Mutational analysis of a nanobody against an Acinetobacter HTH iclR-type domain-containing protein

Target sequence: MNPNQKSVSNQVLAVGRTIGVLKFAVNETKPFQVSDVAKSVNDVNSFTVLRYIKTLIELGYIEKTTCFKYQATSLAKELINVSH

Starting nanobody sequence: QVQLVESGGGLVQVGGSLRLSCVVSGSISSLGLMGWYRQAPGKRREMVADIARLGLTKYAGSVKGRFTISRDNAKKTSYLQMNNVKPEDTGVYYCRLLTWGDYWGQGTQVTVSS

This is the structural model for those sequences.
């Protein structure tokens, strides 16, 4: 990669990583933890994963359940899974 | 301290229209998912409509095409426009806010009469 692509890569990575977290959440059948996502989404630590989860909660696509666990909302499933 | 207050409920004739409003007040950092649920006597509370912060919606099959959910984030308000109401739409309508917590209003009665 040439030097002129660094800033574009950083911006694209955050979007792609957030979409990855959302897709992980929609595919889970039970509540999950930040560490579960961090294992599935490469190159992203748990602190950064938590920031993406926070954003998705504020958009209405993830909800916090009890005790540091999360799950996709019905709207996230609607957004990702158009059909079976 | 977060409060959700529904308004706009009442008596409506079959085939008529009614608009419900829900205002969120108190210390809240984000609005998240807003929704409307309903409960008829002797039945479980059921989802009517959900709306994401940026406007994606989902409806129960029984109301699709007749009801419309919307929101005004600046006013911290959600709306449920109920058109072509049917007797089975009778019940207590609750607004919901799902964000960092799960918050519910006290409910507003909608009664559909023939």
């Amino acid at each position: 990669m040439n030097p002129n692509q660094k800033s574009v890569s950083n911006q694209v990575l955050a979007v792609g990583r957030t979409i990855g977290v959302l897709k992980f959440a929609v595919n889970e059948t039970k509540p999950f933890q930040v560490s579960d996502v961090a294992k599935s989404v490469n190159d992203v630590n748990s602190f950064t994963v938590l920031r993406y989860i926070k954003t998705l909660i504020e958009l209405g696509y993830i909800e916090k359940t009890t005790c540091f666990k999360y799950q996709a909302t019905s709207l996230a499933k609607e957004l990702i899974n158009v059909s079976h | 301290q977060v409060q959700l207050v529904e308004s706009g409920g009442g008596l409506v004739q079959v085939g008529g229209s009614l608009r419900l409003s829900c205002v969120v007040s108190g210390s809240i950092s984000s609005l998240g998912l807003m929704g409307w649920y309903r409960q008829a006597p002797g039945k479980r509370r059921e989802m009517v409509a959900d709306i994401a912060r940026l406007g994606l919606t989902k409806y129960a099959g029984s109301v699709k095409g007749r009801f419309t959910i919307s929101r005004d984030n600046a006013k911290k308000t959600s709306y449920l426009q109920m058109n072509n109401v049917k007797p089975e739409d009778t019940g207590v309508y609750y607004c919901r806010l799902l964000t960092w917590g799960d918050y519910w209003g006290q409910g507003t009665q909608v009664t559909v009469s023939s």

The site on this Acinetobacter protein comprises helical residues K54, I57, E58, L59, S74, L75, E78 and L79, loop residues G60, Y61 and T73, and strand residue E63. It mixes hydrophobic surface with acidic side chains. Numbering is sequential along each chain and follows no antibody scheme. All complexes are models, and the binding outcomes drawn from them are predictions, not measurements.

In the starting nanobody, CDR1 places S30 against target E58 and L33 against target G60, T73 and L75. CDR2 covers target L59, Y61 and the helix from S74 to L79, while CDR3 reaches target K54, I57 and E63. Each candidate is built on and compared with the working design, the best one so far, which is initially the starting nanobody.

1. S30T+G32L is predicted to be strongly harmful. In the working design, CDR1 residue S30 rests on target E58, and G32 grazes target I57, E58 and G60. The candidate has no reliable pose. Leucine may not fit where glycine sits, but the mutations are not tested separately.

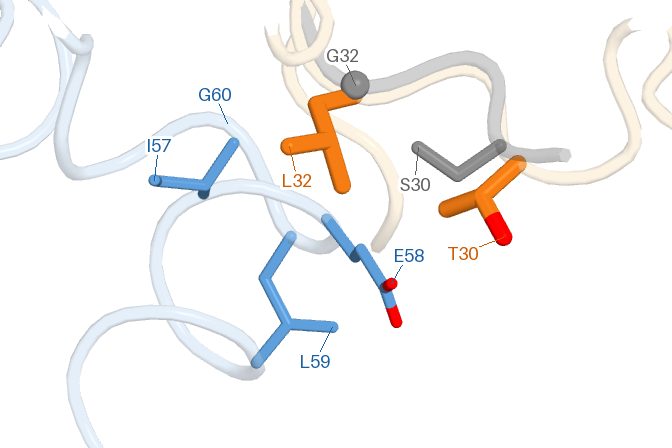
S30T+G32L overlaid on the earlier pose near target I57, E58, L59 and G60, with old side chains gray, new ones orange and target residues blue. Dashes in these pictures mark polar contacts in a single prediction; the text follows the consensus of the predictions, so the two can differ.

2. R53V ranks lower than the working design. At this CDR2 position, both arginine and valine lie against target L59 and form a backbone-to-backbone hydrogen bond with it. Binder W100 even gains a hydrogen bond to target E58, so the contacts do not explain the decline.

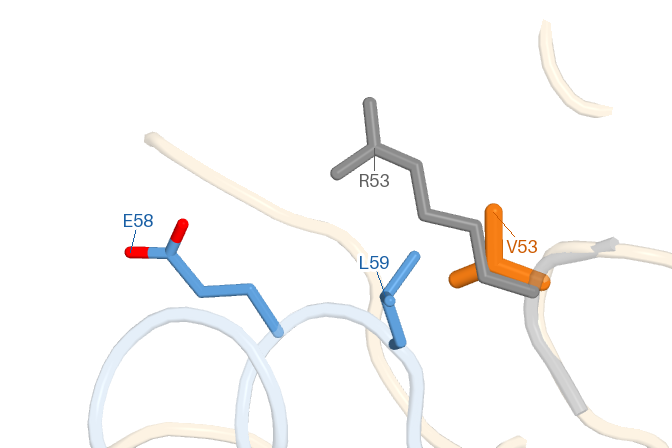
R53V beside target E58 and L59.

3. S30E is expected to give a much weaker binder. The original serine touches target E58, whereas the mutant cannot be placed with confidence. Repulsion between the new carboxylate and that of the target glutamate is a plausible cause.

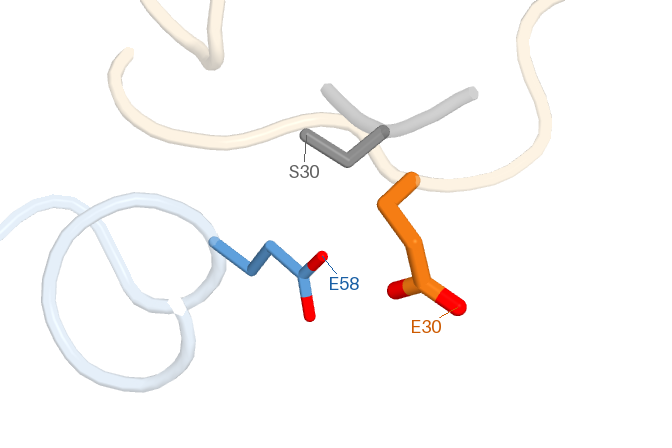
S30E next to target E58.

4. L54Y+L98N scores below the working design. In CDR2, Y54 keeps the leucine's contact with target L59. In CDR3, L98 packs against target E63, but N98 only brushes target I57, E63 and K64. Elsewhere, binder D50 loses its hydrogen bond to target S74, while binder L56 gains contact with target L75 and binder R96 forms a salt bridge with target E63. The losses may outweigh the gains, though either mutation could be responsible.

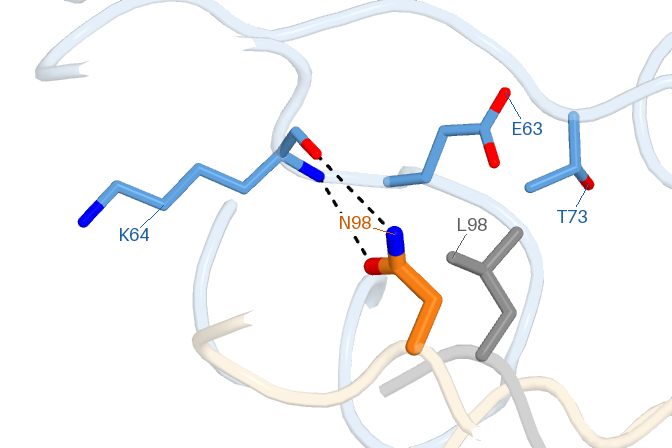
L98N with target E63, K64 and T73.

5. S30I+T57S is predicted to be neutral and is not carried forward. Binder I30 meets target E58 as serine does, and CDR2 position 57 remains at the fringe of target L75 and E78. Position 30 therefore seems able to hold a larger, uncharged side chain, at least in this pairing.

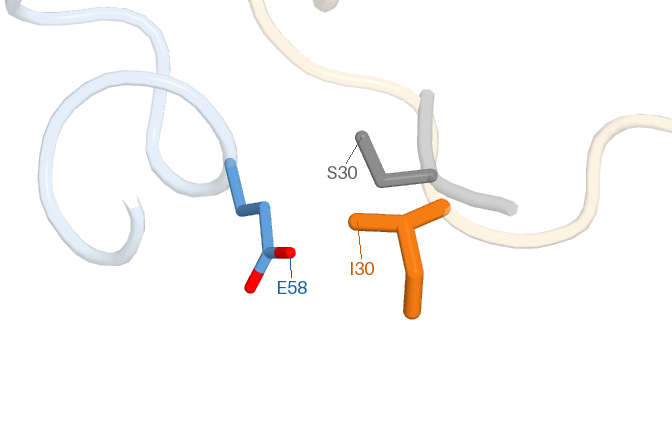
S30I alongside target E58.

6. L33P+T99A ranks far lower. Binder L33 ordinarily covers target G60, T73 and L75, while T99 in CDR3 scarcely reaches target I57. No dependable complex emerges for the candidate. Proline would remove much of the leucine's packing surface and constrain the backbone, making it the likelier cause, although T99A may contribute.

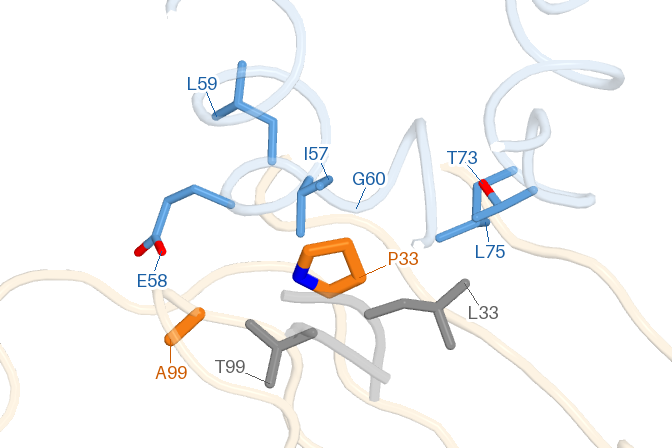
L33P+T99A among target I57, E58, L59, G60, T73 and L75.

7. L33I+A52K is predicted to be highly deleterious. Before mutation, binder L33 sits in the middle of the site and A52 of CDR2 lies against target Y61; afterward, the binding mode is uncertain. A long, charged lysine may not fit the alanine's space, and isoleucine's branching near the backbone could also disturb packing.

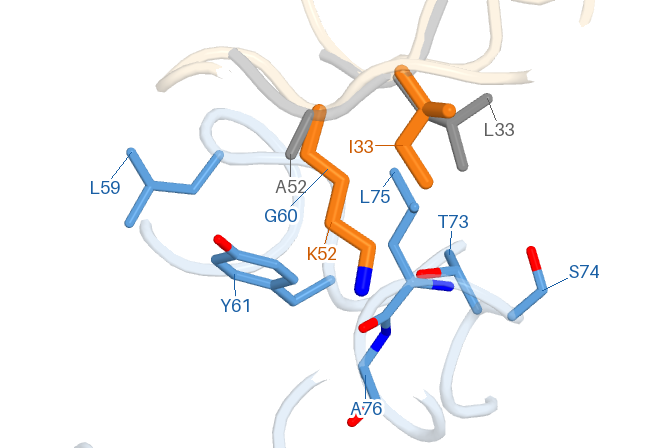
L33I+A52K superimposed on the earlier pose, near target G60, Y61, T73 and L75.

8. R53A+L98N scores far below the working design. It shortens the binder side chains that meet target L59 and E63, respectively, and yields no trustworthy pose. L98N also occurs in unfavorable candidate 4, which suggests that asparagine suits this position poorly, but neither candidate isolates it.

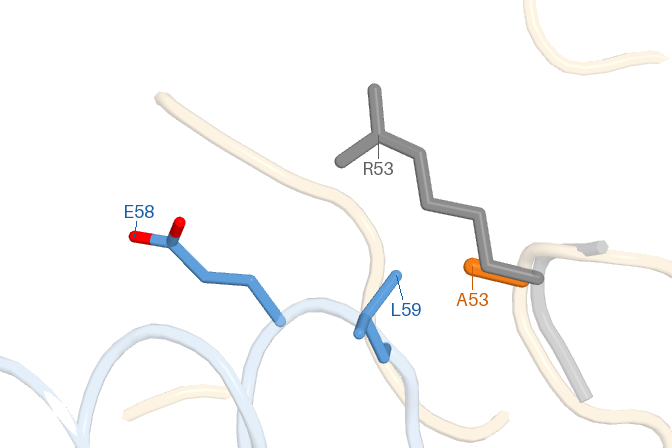
R53A near target E58 and L59.

9. L54V+T99M is expected to be a far weaker binder. In the working design, L54 leans on target L59 and T99 lies just within reach of target I57. The new contacts cannot be assigned reliably. Valine may be too short, or methionine too bulky for its surroundings.

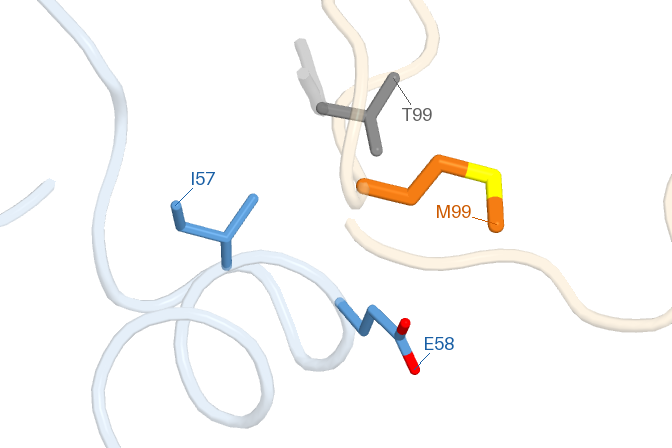
T99M beside target I57 and E58.

10. W100H is predicted to be beneficial and enters the working design. At this CDR3 position, tryptophan packs against target K54 and I57. Histidine preserves those contacts and adds both packing and a hydrogen bond with target E58. Its smaller, more polar ring appears well matched to a patch where a hydrophobic residue lies among charged ones.

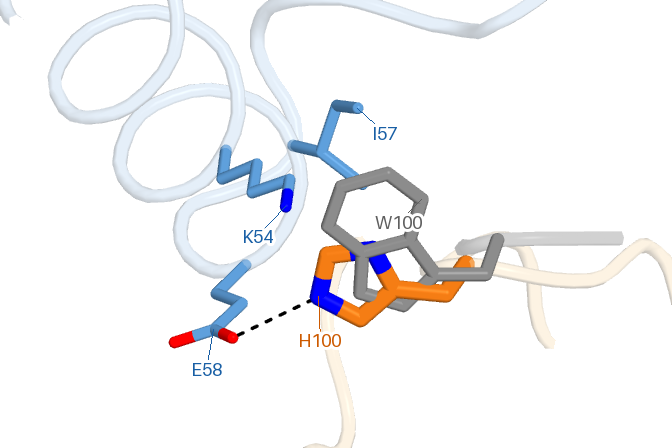
W100H with target K54, I57 and E58.

11. G32S+R96K ranks far lower than the working design, which now carries H100. Binder G32 has only marginal contact with target I57, E58 and G60, as does CDR3 residue R96 with target E63, yet the candidate lacks a credible pose. Together with candidate 1, this hints that position 32 needs glycine's small size or flexibility, though both tests include another mutation.

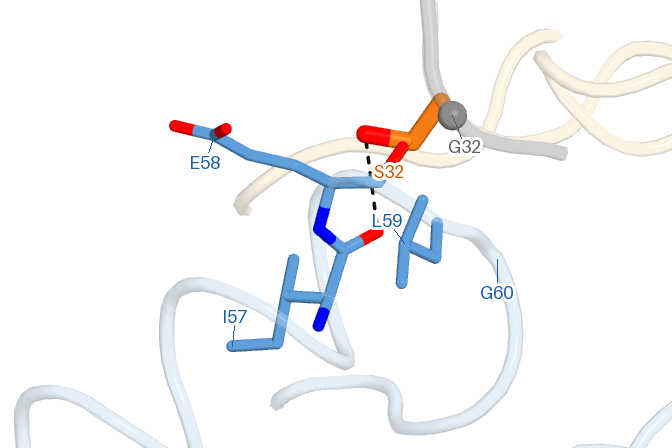
G32S near target I57, E58, L59 and G60.

12. I51W+R96Y is predicted to be very harmful. Binder I51, in CDR2, only skims target L75, and binder R96 is similarly peripheral to target E63. With aromatic residues at both positions, the placement is unresolved. The original contacts explain little; the bulky rings may disrupt the nanobody's own packing.

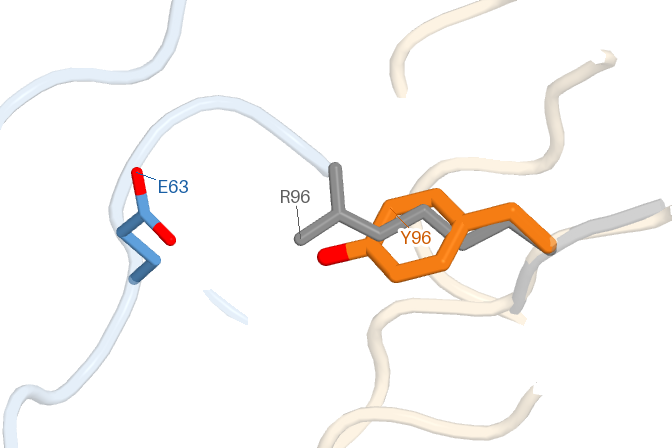
R96Y overlaid on the earlier pose beside target E63.

13. L56E scores far below the working design. This CDR2 leucine lies against target E78 and L79, whereas glutamate merely grazes target Y61 and L75. Binder D50 loses its hydrogen bond to target S74 and its contact with target L75, although binder K58 now reaches that leucine. In this setting, the mutation seems to give up hydrophobic packing and bring a charge near target E78 without securing a polar partner.

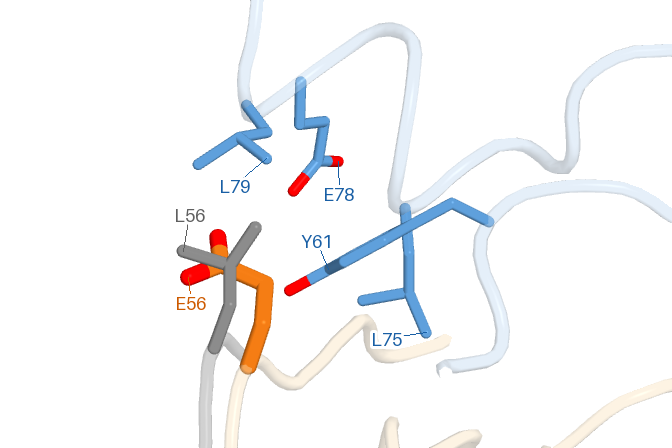
L56E among target Y61, L75, E78 and L79.

14. T99I is expected to give a weaker binder. Threonine at this CDR3 position hardly meets target I57, while isoleucine packs against target I57 and E58. The added contact thus brings no predicted gain. The hydroxyl may help support the loop, or a larger nonpolar group may sit poorly beside the target carboxylate.

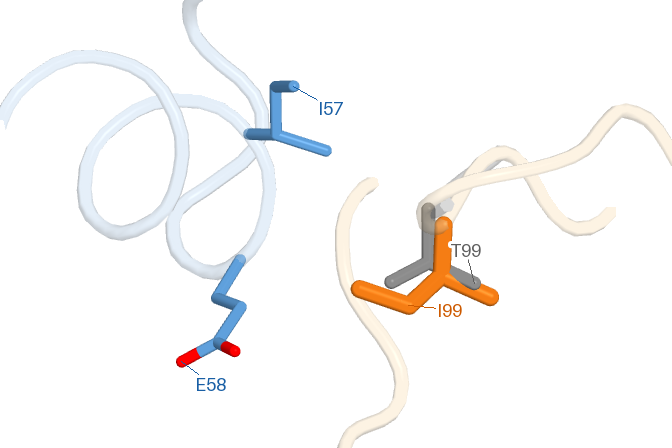
T99I next to target I57 and E58.

15. S30Y+L33P is predicted to be severely deleterious. In the working design, these CDR1 residues contact target E58 and target T73 and L75, respectively; the candidate has no well-defined pose. The result echoes candidate 6 and adds to the suspicion against proline at position 33, without clearing the tyrosine.

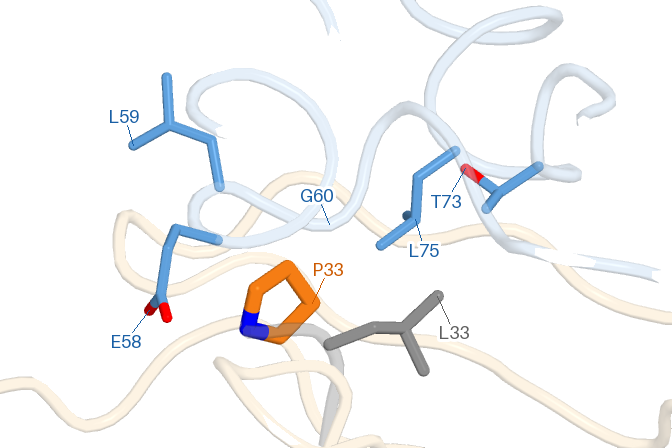
L33P with target E58, L59, G60, T73 and L75.

16. L56E+K58L ranks higher, and both CDR2 mutations are carried forward. Binder K58 touches target S74 and forms a salt bridge with target E78; L58 instead packs along target S74, L75 and E78. Binder position 56 leaves target E78, keeps target L79, and now packs against and hydrogen bonds to target Y61. Binder A52 gains contact with target L75 as binder L33 and D50 lose it, and D50 also loses its hydrogen bond to target S74. Since L56E alone ranks far lower, K58L accounts for the reversal, perhaps by reseating the loop so that glutamate can reach the tyrosine. K58L alone is untested.

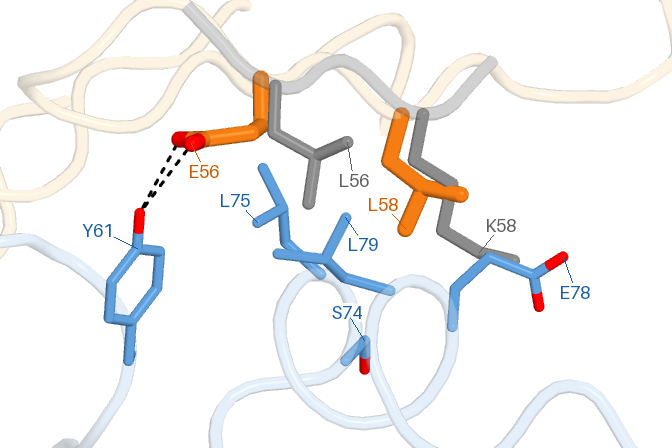
L56E+K58L among target Y61, S74, L75, E78 and L79.

17. R53L+L98R is predicted to be helpful and becomes the working design. Binder L53 retains the arginine's packing and backbone hydrogen bond with target L59. In CDR3, R98 replaces a nonpolar contact with target E63 by a salt bridge. The exchange leaves net charge unchanged while matching leucine to leucine and a base to an acid. The salt bridge is the evident new interaction, but neither mutation can be credited individually.

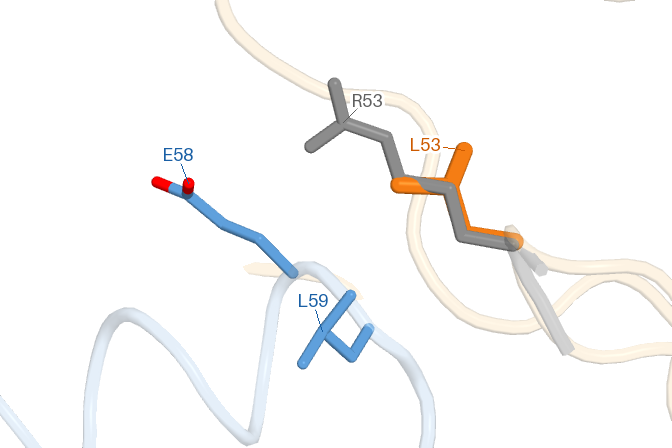
R53L beside target E58 and L59.

18. S30P+I51F scores far below the working design. Binder S30 normally rests on target E58 and I51 has only glancing contact with target L75, but the candidate cannot be positioned reliably. Proline may distort CDR1, or phenylalanine may crowd the base of CDR2, as tryptophan might in candidate 12.

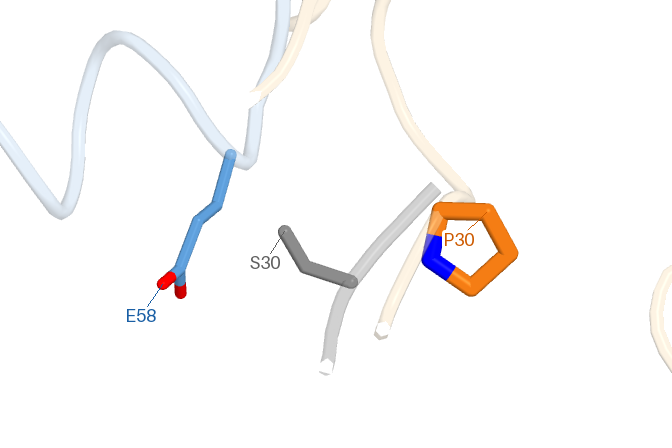
S30P superimposed on the earlier pose near target E58.

The best design overall is candidate 17, which carries R53L+L56E+K58L+L98R+W100H relative to the start. It ranks far higher than the starting nanobody, and its interface is predicted with confidence.

Final nanobody sequence: QVQLVESGGGLVQVGGSLRLSCVVSGSISSLGLMGWYRQAPGKRREMVADIALLGETLYAGSVKGRFTISRDNAKKTSYLQMNNVKPEDTGVYYCRLRTHGDYWGQGTQVTVSS

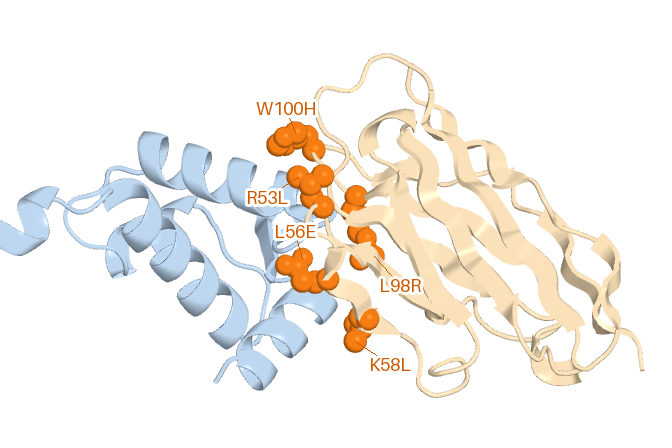
The whole final complex, with the target pale blue, the binder pale orange and side chains that differ from the start as orange spheres.

Against this target, the predictions favor hydrophobic packing around target L59 and L75, flanked by specific polar contacts. Binder L53 and L54 cover target L59, with position 53 also supplying a backbone hydrogen bond. The small A52 meets target L75, and binder L58 lies along target S74, L75 and E78. In CDR1, L33 covers target G60 and T73, while the uncharged S30 rests on target E58. The favored polar partners are histidine at binder position 100 for target E58, arginine at 98 for target E63, and glutamate at 56 for target Y61, the last only when accompanied by binder L58.

The predictions disfavor glutamate at binder position 30, valine at 53, isoleucine at 99, and glutamate at 56 while K58 remains. Less certainly, because the evidence comes from paired mutations, they argue against replacing binder G32 or L33, putting proline in CDR1, and introducing aromatics at 51, lysine at 52 or asparagine at 98. Overall, they favor side chains matched to both the facing target residue and their binder neighbors over added contact alone.